# Reading a nanobody interface on EthD

An arginine stood out from a loop at the edge of an otherwise largely helical site on EthD, an ethyl tert-butyl ether degradation protein from Alphaproteobacteria. This protein was the target, and the binder was a nanobody of 116 residues. All structures and outcomes here were predicted computationally, and none was tested by experiment.

Target sequence: MIVRQAFFEGAIHSGREDAFKAYVANILMPMWLEFPGIREVRVLYAVERDEGAPAYPMVLWTQYDSREALAKALASPVRYESREATKGLLEMFDGHIHHHVFDLTLRG

Starting nanobody: QLQLVESGGGLVQAGGSMRLSCAASGSVISRYSGWHRQAPGKQRELVAAINKAETFDDDSVKGRFTISRDNTKNTVYLQMNSLKVEDTAVYYCARIVLSGEPKRYWGQGTQVTVSS

Here is the predicted structure of the unmutated complex.
């Protein structure tokens, strides 16, 4: 199982937290759910972090069967649609997006 | 060829209402449409967006502006109520088209002027 996470490193603009969440839920989430081969989508909002740790107000968590399934999803038209639509979200955000791919080997 | 044409702009008194239209020409498949505005000396900013039936409106226009669409006319609307002088801007529609390579297309803009 393969997990790809998008880490939104930085800060949601002050007072824009509800608008940020509404855009994610109403505009972006339906696009992500249509990625070919996607198994699951989770949106995680930060509630607490260690002193001195980087701020990640949001993490997007996506799951696929394999690296090949992920590659197909990333090459899809709806993936490009979501990238363009994400520009609207970034009007409420100051920071960068980092993507990391993990091998999911153990489940509790 | 996709062409987006905004219409419905003009002069309106503060407190008034106006409806903008964005008609698409040609065959187009689009799930995302957005309205943006650009006031003099400012950057273009997102005002409202629609993905199928789900909508978003920015805090600056919350409760006053409503985006909607009519798929039979291939047209997206922005209903603007309780207009304020600070709503004065050129309003642009945008669509993301999925046929072929996905692209974001822009109209030419329509001027909205709100007088006190």
């Amino acid at each position: 199982m393969i997990v790809r996470q998008a880490f939104f490193e930085g800060a949601i603009h002050s007072g824009r937290e509800d608008a940020f969440k509404a855009y994610v839920a109403n505009i972006l989430m339906p696009m992500w759910l249509e990625f070919p081969g996607i198994r699951e989508v989770r949106v995680l909002y930060a509630v607490e972090r260690d002193e001195g740790a980087p701020a990640y107000p949001m993490v997007l968590w996506t799951q696929y069967d394999s690296r090949e399934a992920l590659a197909k999803a990333l090459a899809s038209p709806v993936r490009y649609e979501s990238r363009e639509a994400t520009k609207g979200l970034l009007e409420m955000f100051d920071g960068h997006i980092h993507h990391h791919v993990f091998d999911l080997t153990l489940r509790g | 060829q996709l062409q987006l044409v905004e219409s419905g702009g003009g002069l309106v008194q503060a407190g008034g209402s106006m409806r903008l239209s964005c008609a698409a020409s040609g065959s187009v498949i689009s799930r995302y449409s957005g309205w943006h505005r650009q006031a003099p000396g400012k950057q273009r900013e997102l005002v409202a967006a629609i993905n199928k039936a789900e909508t978003f409106d920015d805090d600056s226009v919350k409760g006053r502006f409503t985006i909607s669409r009519d798929n039979t006319k291939n047209t997206v609307y922005l209903q603007m109520n309780s207009l304020k002088v600070e709503d004065t801007a050129v309003y642009y529609c945008a669509r993301i088209v999925l046929s072929g390579e996905p692209k974001r297309y822009w109209g030419q803009g329509t001027q909205v002027t709100v007088s006190s």

Numbering runs sequentially along each chain and follows no antibody scheme. Every substitution was made in the binder.

At the start, that arginine, target Arg16, formed salt bridges with binder Asp58 and Asp59. The binder's second binding loop, CDR2, lay along target Tyr23, Asn26 and Ile27, while CDR3 covered a helical stretch from target Pro77 to Ala85. In CDR1, binder Arg31 paired with target Glu34 and Glu81.

## CDR2 beside target Ile27 and Arg16

The first candidate tried leucine in place of Ala49; binding to the target dropped, per the model. The alanine's methyl group had rested against target Ile27, and with leucine the nanobody could not be placed reliably. There was probably too little room for a larger side chain.

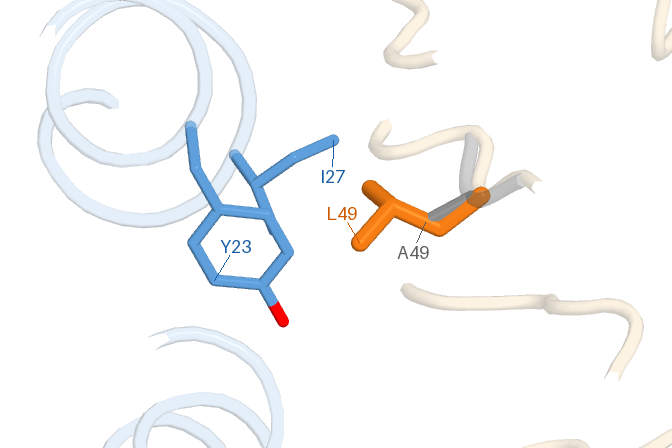
Leucine (orange) in place of Ala49 (gray), overlaid on the earlier pose, with target Tyr23 and Ile27 in blue. Dashes in these pictures mark polar contacts in a single prediction; the text counts only contacts that most of the models share.

With glutamine in place of Asp58, the complex was predicted to hold far less tightly than the running best, still the starting design. The aspartate had formed a salt bridge with target Arg16, and the variant had no dependable binding arrangement. Glutamine can form hydrogen bonds but lacks the charge that pairing needs.

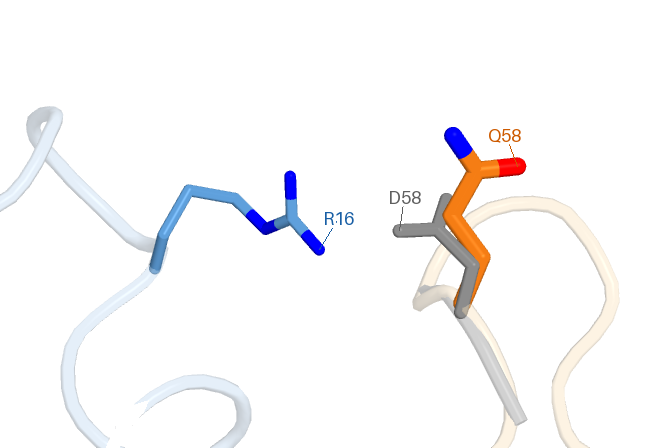
Glutamine in place of Asp58, overlaid on the earlier pose beside target Arg16.

When tyrosine in place of Asp58 was introduced into the running best, modelled binding was greatly weakened. Again the complex was too uncertain to inspect. A bulky, neutral ring was presumably a poor replacement for the compact carboxylate facing target Arg16.

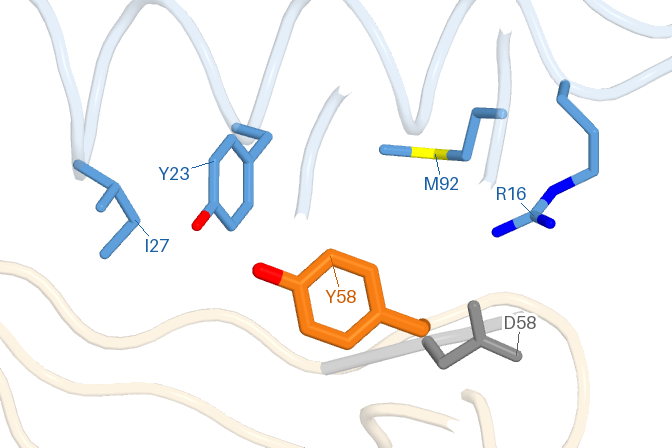
Tyrosine in place of Asp58, overlaid on the earlier pose with target Arg16, Tyr23, Ile27 and Met92.

## Across the binding loops

The next candidate combined aspartate in place of Asn51, valine in place of Thr55 and arginine in place of Ile96. It was predicted to bind far more weakly than the running best. Binder Asn51 had hydrogen-bonded to the backbone of target Ile27, the backbone of binder Thr55 had bonded to target Asn26, and binder Ile96 had lain against target Glu81, Glu84 and Ala85. Putting charges into packed positions may have been costly, but no trustworthy structure emerged and no single substitution could be blamed.

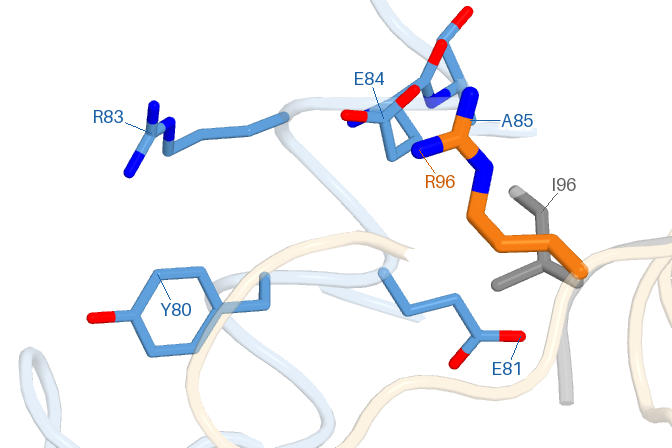
Arginine in place of Ile96, overlaid on the earlier pose near target Glu81, Glu84 and Ala85.

Together, arginine in place of Lys52, serine in place of Glu54 and phenylalanine in place of Leu98 sharply reduced predicted binding. The lysine had paired with target Glu34, the glutamate had touched target Asn26, and the leucine had covered target Pro77 and Glu81. The variant's placement was uncertain, so its contacts offered no explanation.

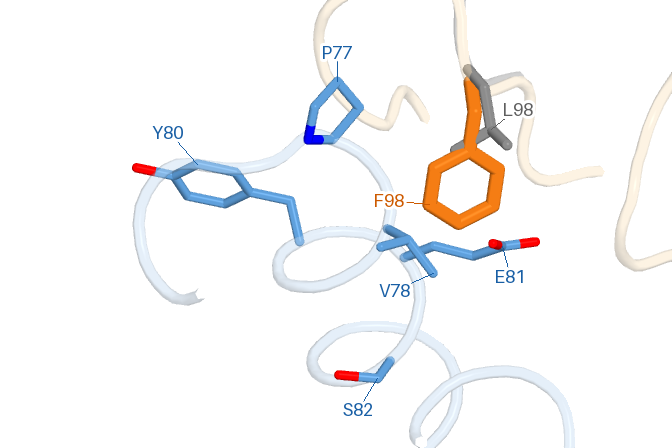
Phenylalanine in place of Leu98, overlaid on the earlier pose near target Pro77, Tyr80 and Glu81.

Aspartate in place of Ile29 was tried with tyrosine in place of Asp57; computed binding fell. Neither original residue had kept a consistent hold on the target, and the variant gave no reliable complex. Any effect may have been indirect, perhaps through loop shape.

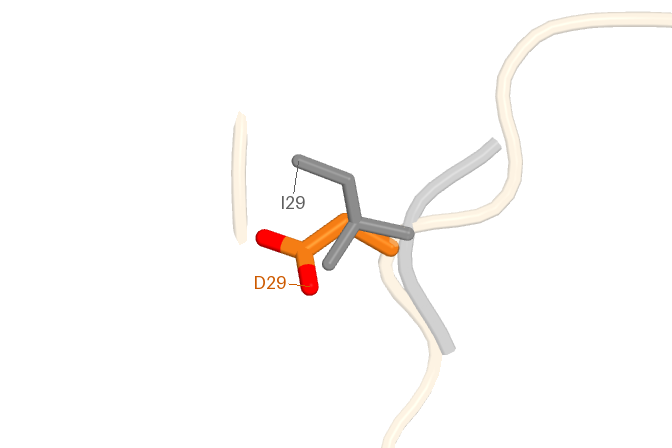
Aspartate in place of Ile29, overlaid on the earlier pose, with no target residue close enough to draw.

The variant with glutamate in place of Asp58 was predicted to bind far less tightly than the running best. Glutamate kept the negative charge and added just one methylene group, yet the model could no longer settle on a complex. Taken with the glutamine and tyrosine results, this suggested that the bridge to target Arg16 depended on aspartate's short reach, with charge alone being insufficient.

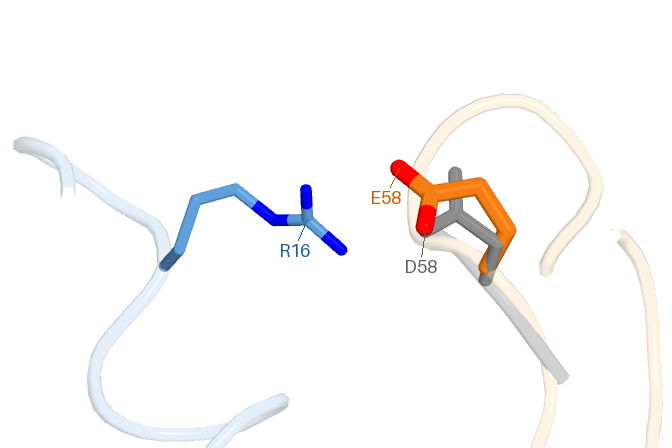
Glutamate in place of Asp58, overlaid on the earlier pose beside target Arg16.

## From target Asn26 across to Glu81

When serine in place of Glu54 was introduced alone, predicted binding improved, and this candidate became the running best. The glutamate had only leaned against target Asn26, whereas serine kept that contact and added a hydrogen bond to its backbone. A short hydroxyl side chain seemed well suited to so close an approach. The same substitution had appeared in a losing trio, which showed how a combination can conceal a useful change.

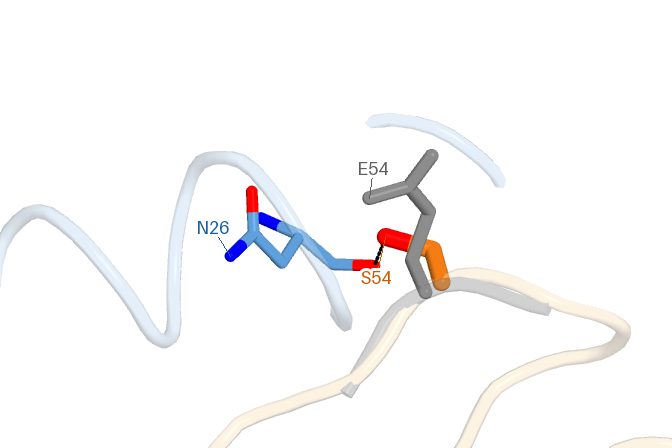
Serine in place of Glu54, beside target Asn26.

Arginine in place of Ile96 was then evaluated by itself. This binder was expected to bind far more weakly than the running best. Isoleucine had fitted against target Glu81, Glu84 and Ala85, while arginine yielded no credible arrangement. Nearby glutamates might seem to invite a positive charge, but their side chains also have nonpolar stems, and this spot apparently preferred compact packing.

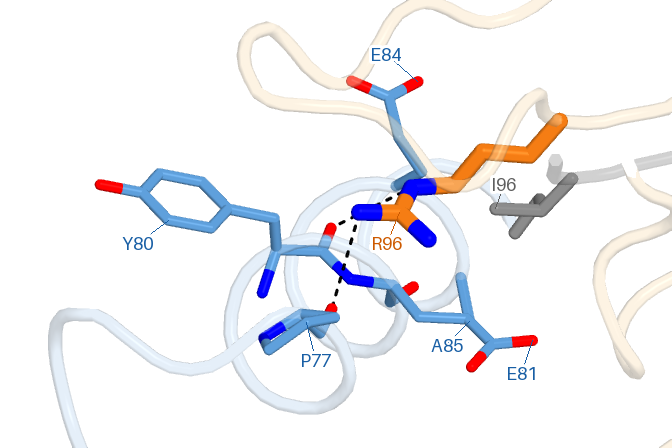
Arginine in place of Ile96, with target Tyr80, Glu81, Glu84 and Ala85.

Tyrosine in place of Asn51 greatly boosted modelled binding and was carried forward. The asparagine had touched target Ile27 and hydrogen-bonded to its backbone. Tyrosine gave up that bond but spread its ring over target Ile27, Pro30 and Met31 and formed hydrogen bonds with target Glu34 and Glu81. Binder Arg31 meanwhile lost its packing against target Glu81. The gain plausibly came from one side chain matching both a nonpolar patch and its acidic border.

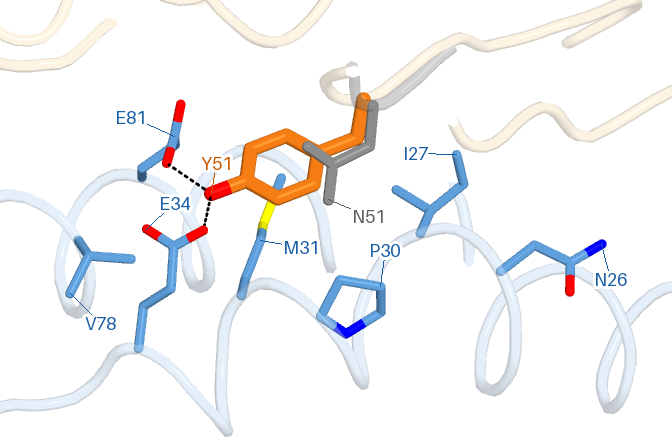
Tyrosine in place of Asn51, with target Ile27, Pro30, Met31, Glu34 and Glu81.

## The surfaces around target Pro77 and Tyr23

Tyrosine in place of Leu98 was tried with threonine in place of Glu101; binding declined in the prediction. The leucine had contacted target Pro77 and Glu81, whereas the tyrosine met target Pro77 and Tyr80. Binder position 101 made no lasting contact in either form. Elsewhere, binder Tyr51 lost its hydrogen bond to target Glu81 and binder Arg104 left target Lys87, while new contacts formed with target Glu34 and Glu84. This mixed exchange pointed to no clear cause.

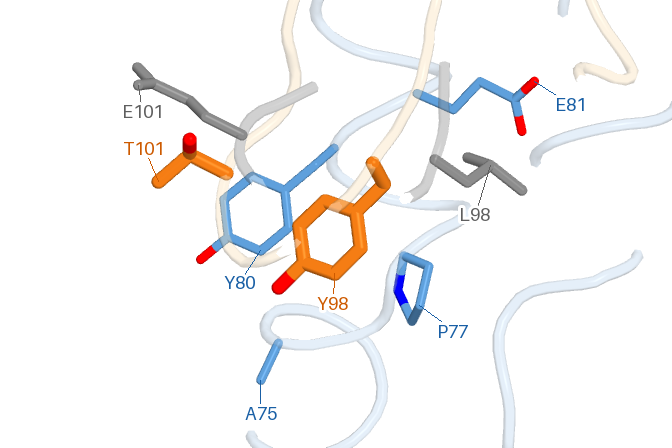
Tyrosine in place of Leu98 and threonine in place of Glu101, with target Pro77, Tyr80 and Glu81.

With methionine in place of Phe56 and phenylalanine in place of Leu98, the complex was predicted to hold more tightly, and both substitutions entered the running best. Each kept its predecessor's partners: target Ala19, Ala22, Tyr23 and Ile27 for the methionine, and target Pro77 and Glu81 for the phenylalanine. The additions lay elsewhere, as binder Tyr32 met target Tyr23, binder His36 hydrogen-bonded to target Glu91, and binder Glu45 paired with target Arg16. Although binder Tyr51 lost its bond to target Glu81, the nanobody may have seated better overall.

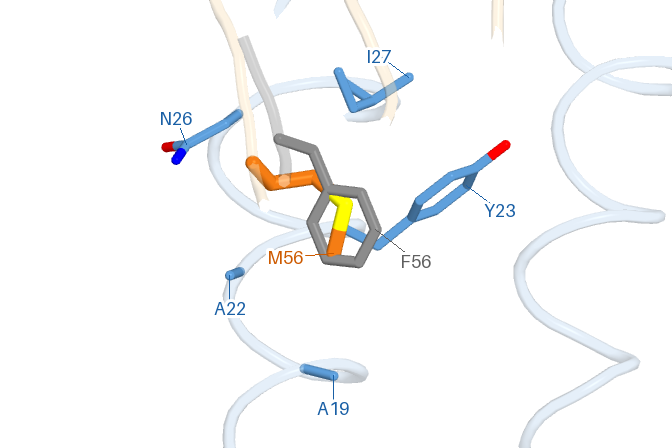
Methionine in place of Phe56, with target Ala19, Ala22, Tyr23 and Ile27.

When phenylalanine in place of Met56 was put back into the running best, computed binding was weakened. The ring touched the same target residues, but binder Tyr32 lost target Tyr23, and binder Glu45 and Leu46 lost their links to target Arg16. This reversal isolated a benefit of methionine, which was retained. Its flexible chain probably let neighboring parts of the binder settle in a way the rigid ring did not.

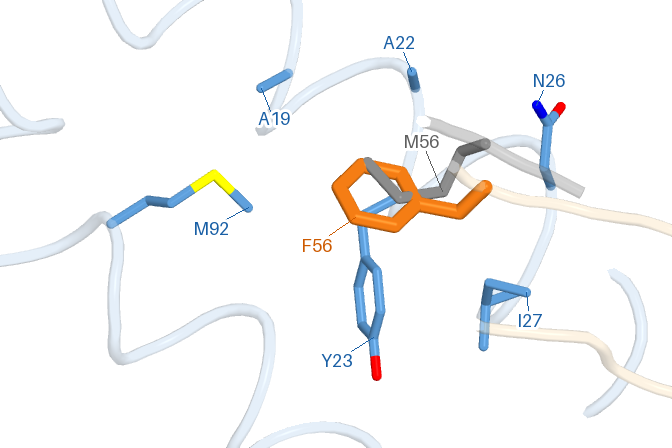
Phenylalanine in place of Met56, with target Ala19, Ala22, Tyr23 and Ile27.

## The helical face and its glutamates

Methionine in place of Ala49, valine in place of Thr55 and leucine in place of Ile96 were evaluated together. This candidate was predicted to bind far more weakly than the running best. The alanine had sat against target Tyr23 and Ile27, the threonine's backbone had bonded to target Asn26, and the isoleucine had covered target Glu81, Glu84 and Ala85. No dependable complex remained. Crowding at binder position 49 would fit the earlier leucine result there, though the other substitutions may have contributed.

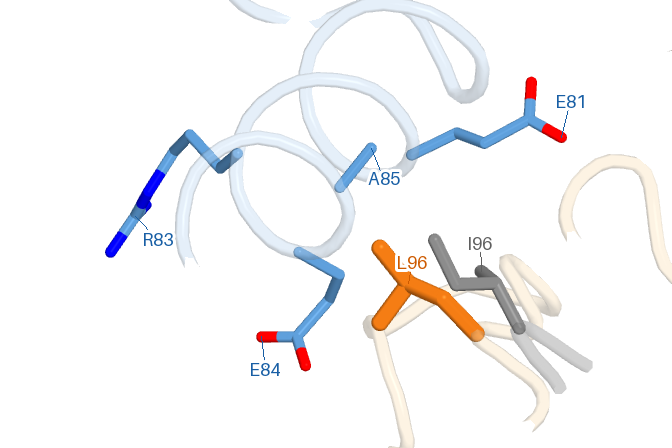
Leucine in place of Ile96, overlaid on the earlier pose near target Glu81, Glu84 and Ala85.

Tyrosine in place of Lys52 reduced predicted binding. The lysine had formed a salt bridge with target Glu34, which the tyrosine merely grazed. Losing the positive charge opposite this acid was the likely cost.

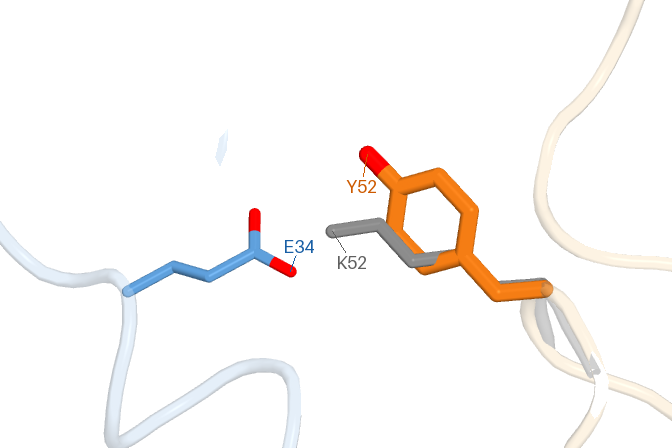
Tyrosine in place of Lys52, beside target Glu34.

Another candidate tried tyrosine in place of Arg31, proline in place of Ala49 and aspartate in place of Ser54; binding fell steeply, per the model. The original residues had supplied, respectively, salt bridges to target Glu34 and Glu81, close packing against target Tyr23 and Ile27, and a hydrogen bond to the backbone of target Asn26. The variant could not be positioned with confidence. Lost charge pairing, backbone strain from proline and the return of an acid to binder position 54 were all possible causes.

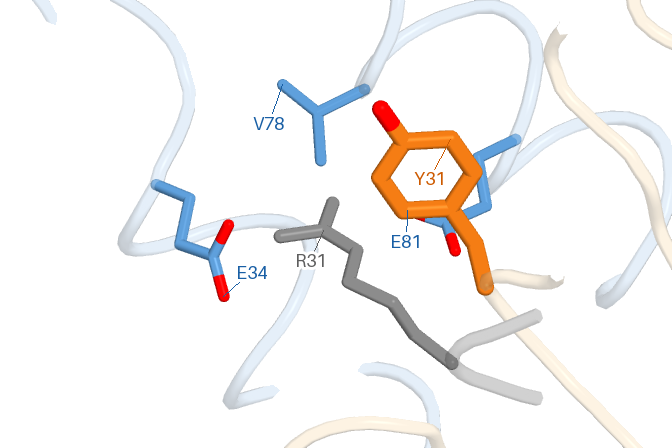
Tyrosine in place of Arg31, overlaid on the earlier pose with target Glu34, Val78 and Glu81.

The variant with arginine in place of Lys52, tyrosine in place of Asp57 and glutamate in place of Arg104 was predicted to bind more tightly than the running best, and replaced it. Arginine preserved the salt bridge to target Glu34. The aspartate had only brushed target Ala19, and the tyrosine found no regular partner. Binder position 104 kept its backbone hydrogen bond to target Glu84 and now rested against that residue despite their like charges, giving up contact with target Lys87 and a salt bridge to target Glu91.

Binder Arg44 paired with target Glu91 instead, which may have compensated. Binder Pro102 also reached target Pro77, while binder Asp59 lost packing against target Asp18 and a bond to the backbone of target Ala19. None of the three substitutions could be credited individually.

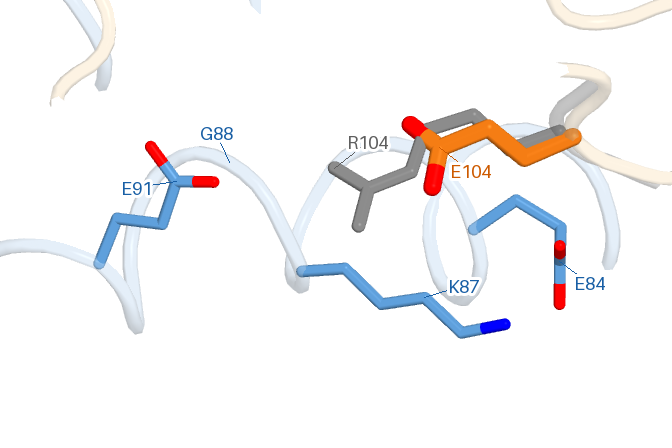
Glutamate in place of Arg104, with target Glu84, Lys87, Gly88 and Glu91.

## The whole interface

That candidate was the best overall, with far better predicted binding than the starting nanobody. It carried Tyr51, Arg52, Ser54, Met56, Tyr57, Phe98 and Glu104 as its new residues.

Final nanobody: QLQLVESGGGLVQAGGSMRLSCAASGSVISRYSGWHRQAPGKQRELVAAIYRASTMYDDSVKGRFTISRDNTKNTVYLQMNSLKVEDTAVYYCARIVFSGEPKEYWGQGTQVTVSS

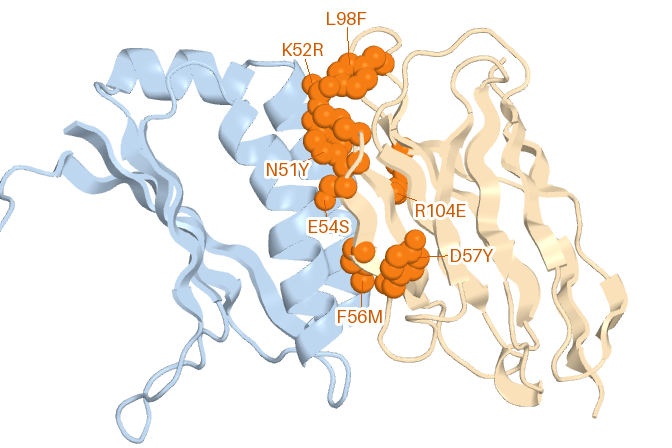
The whole final complex, with the target in pale blue, the binder in pale orange and the side chains that differ from the start as orange spheres.

The predictions favored a binder that covered the nonpolar surface around target Tyr23, Ile27 and Met31 while pairing with the charges around it. The largest single-substitution gain came from tyrosine at binder position 51, which offered both a ring for packing and a hydroxyl for target Glu34. Nearby, the model preferred a small alanine at binder position 49, a hydrogen-bonding serine at 54 and a flexible methionine at 56. It also favored aspartate specifically at binder position 58, facing target Arg16, and a positive side chain at 52, facing target Glu34. The best designs all kept binder Arg31 and Ile96, along with a hydrophobic residue at 98.

The changes to avoid, on these predictions, were added bulk at binder position 49, a neutral ring at 52, arginine at 96 and any tested replacement of Asp58, even one as similar as glutamate.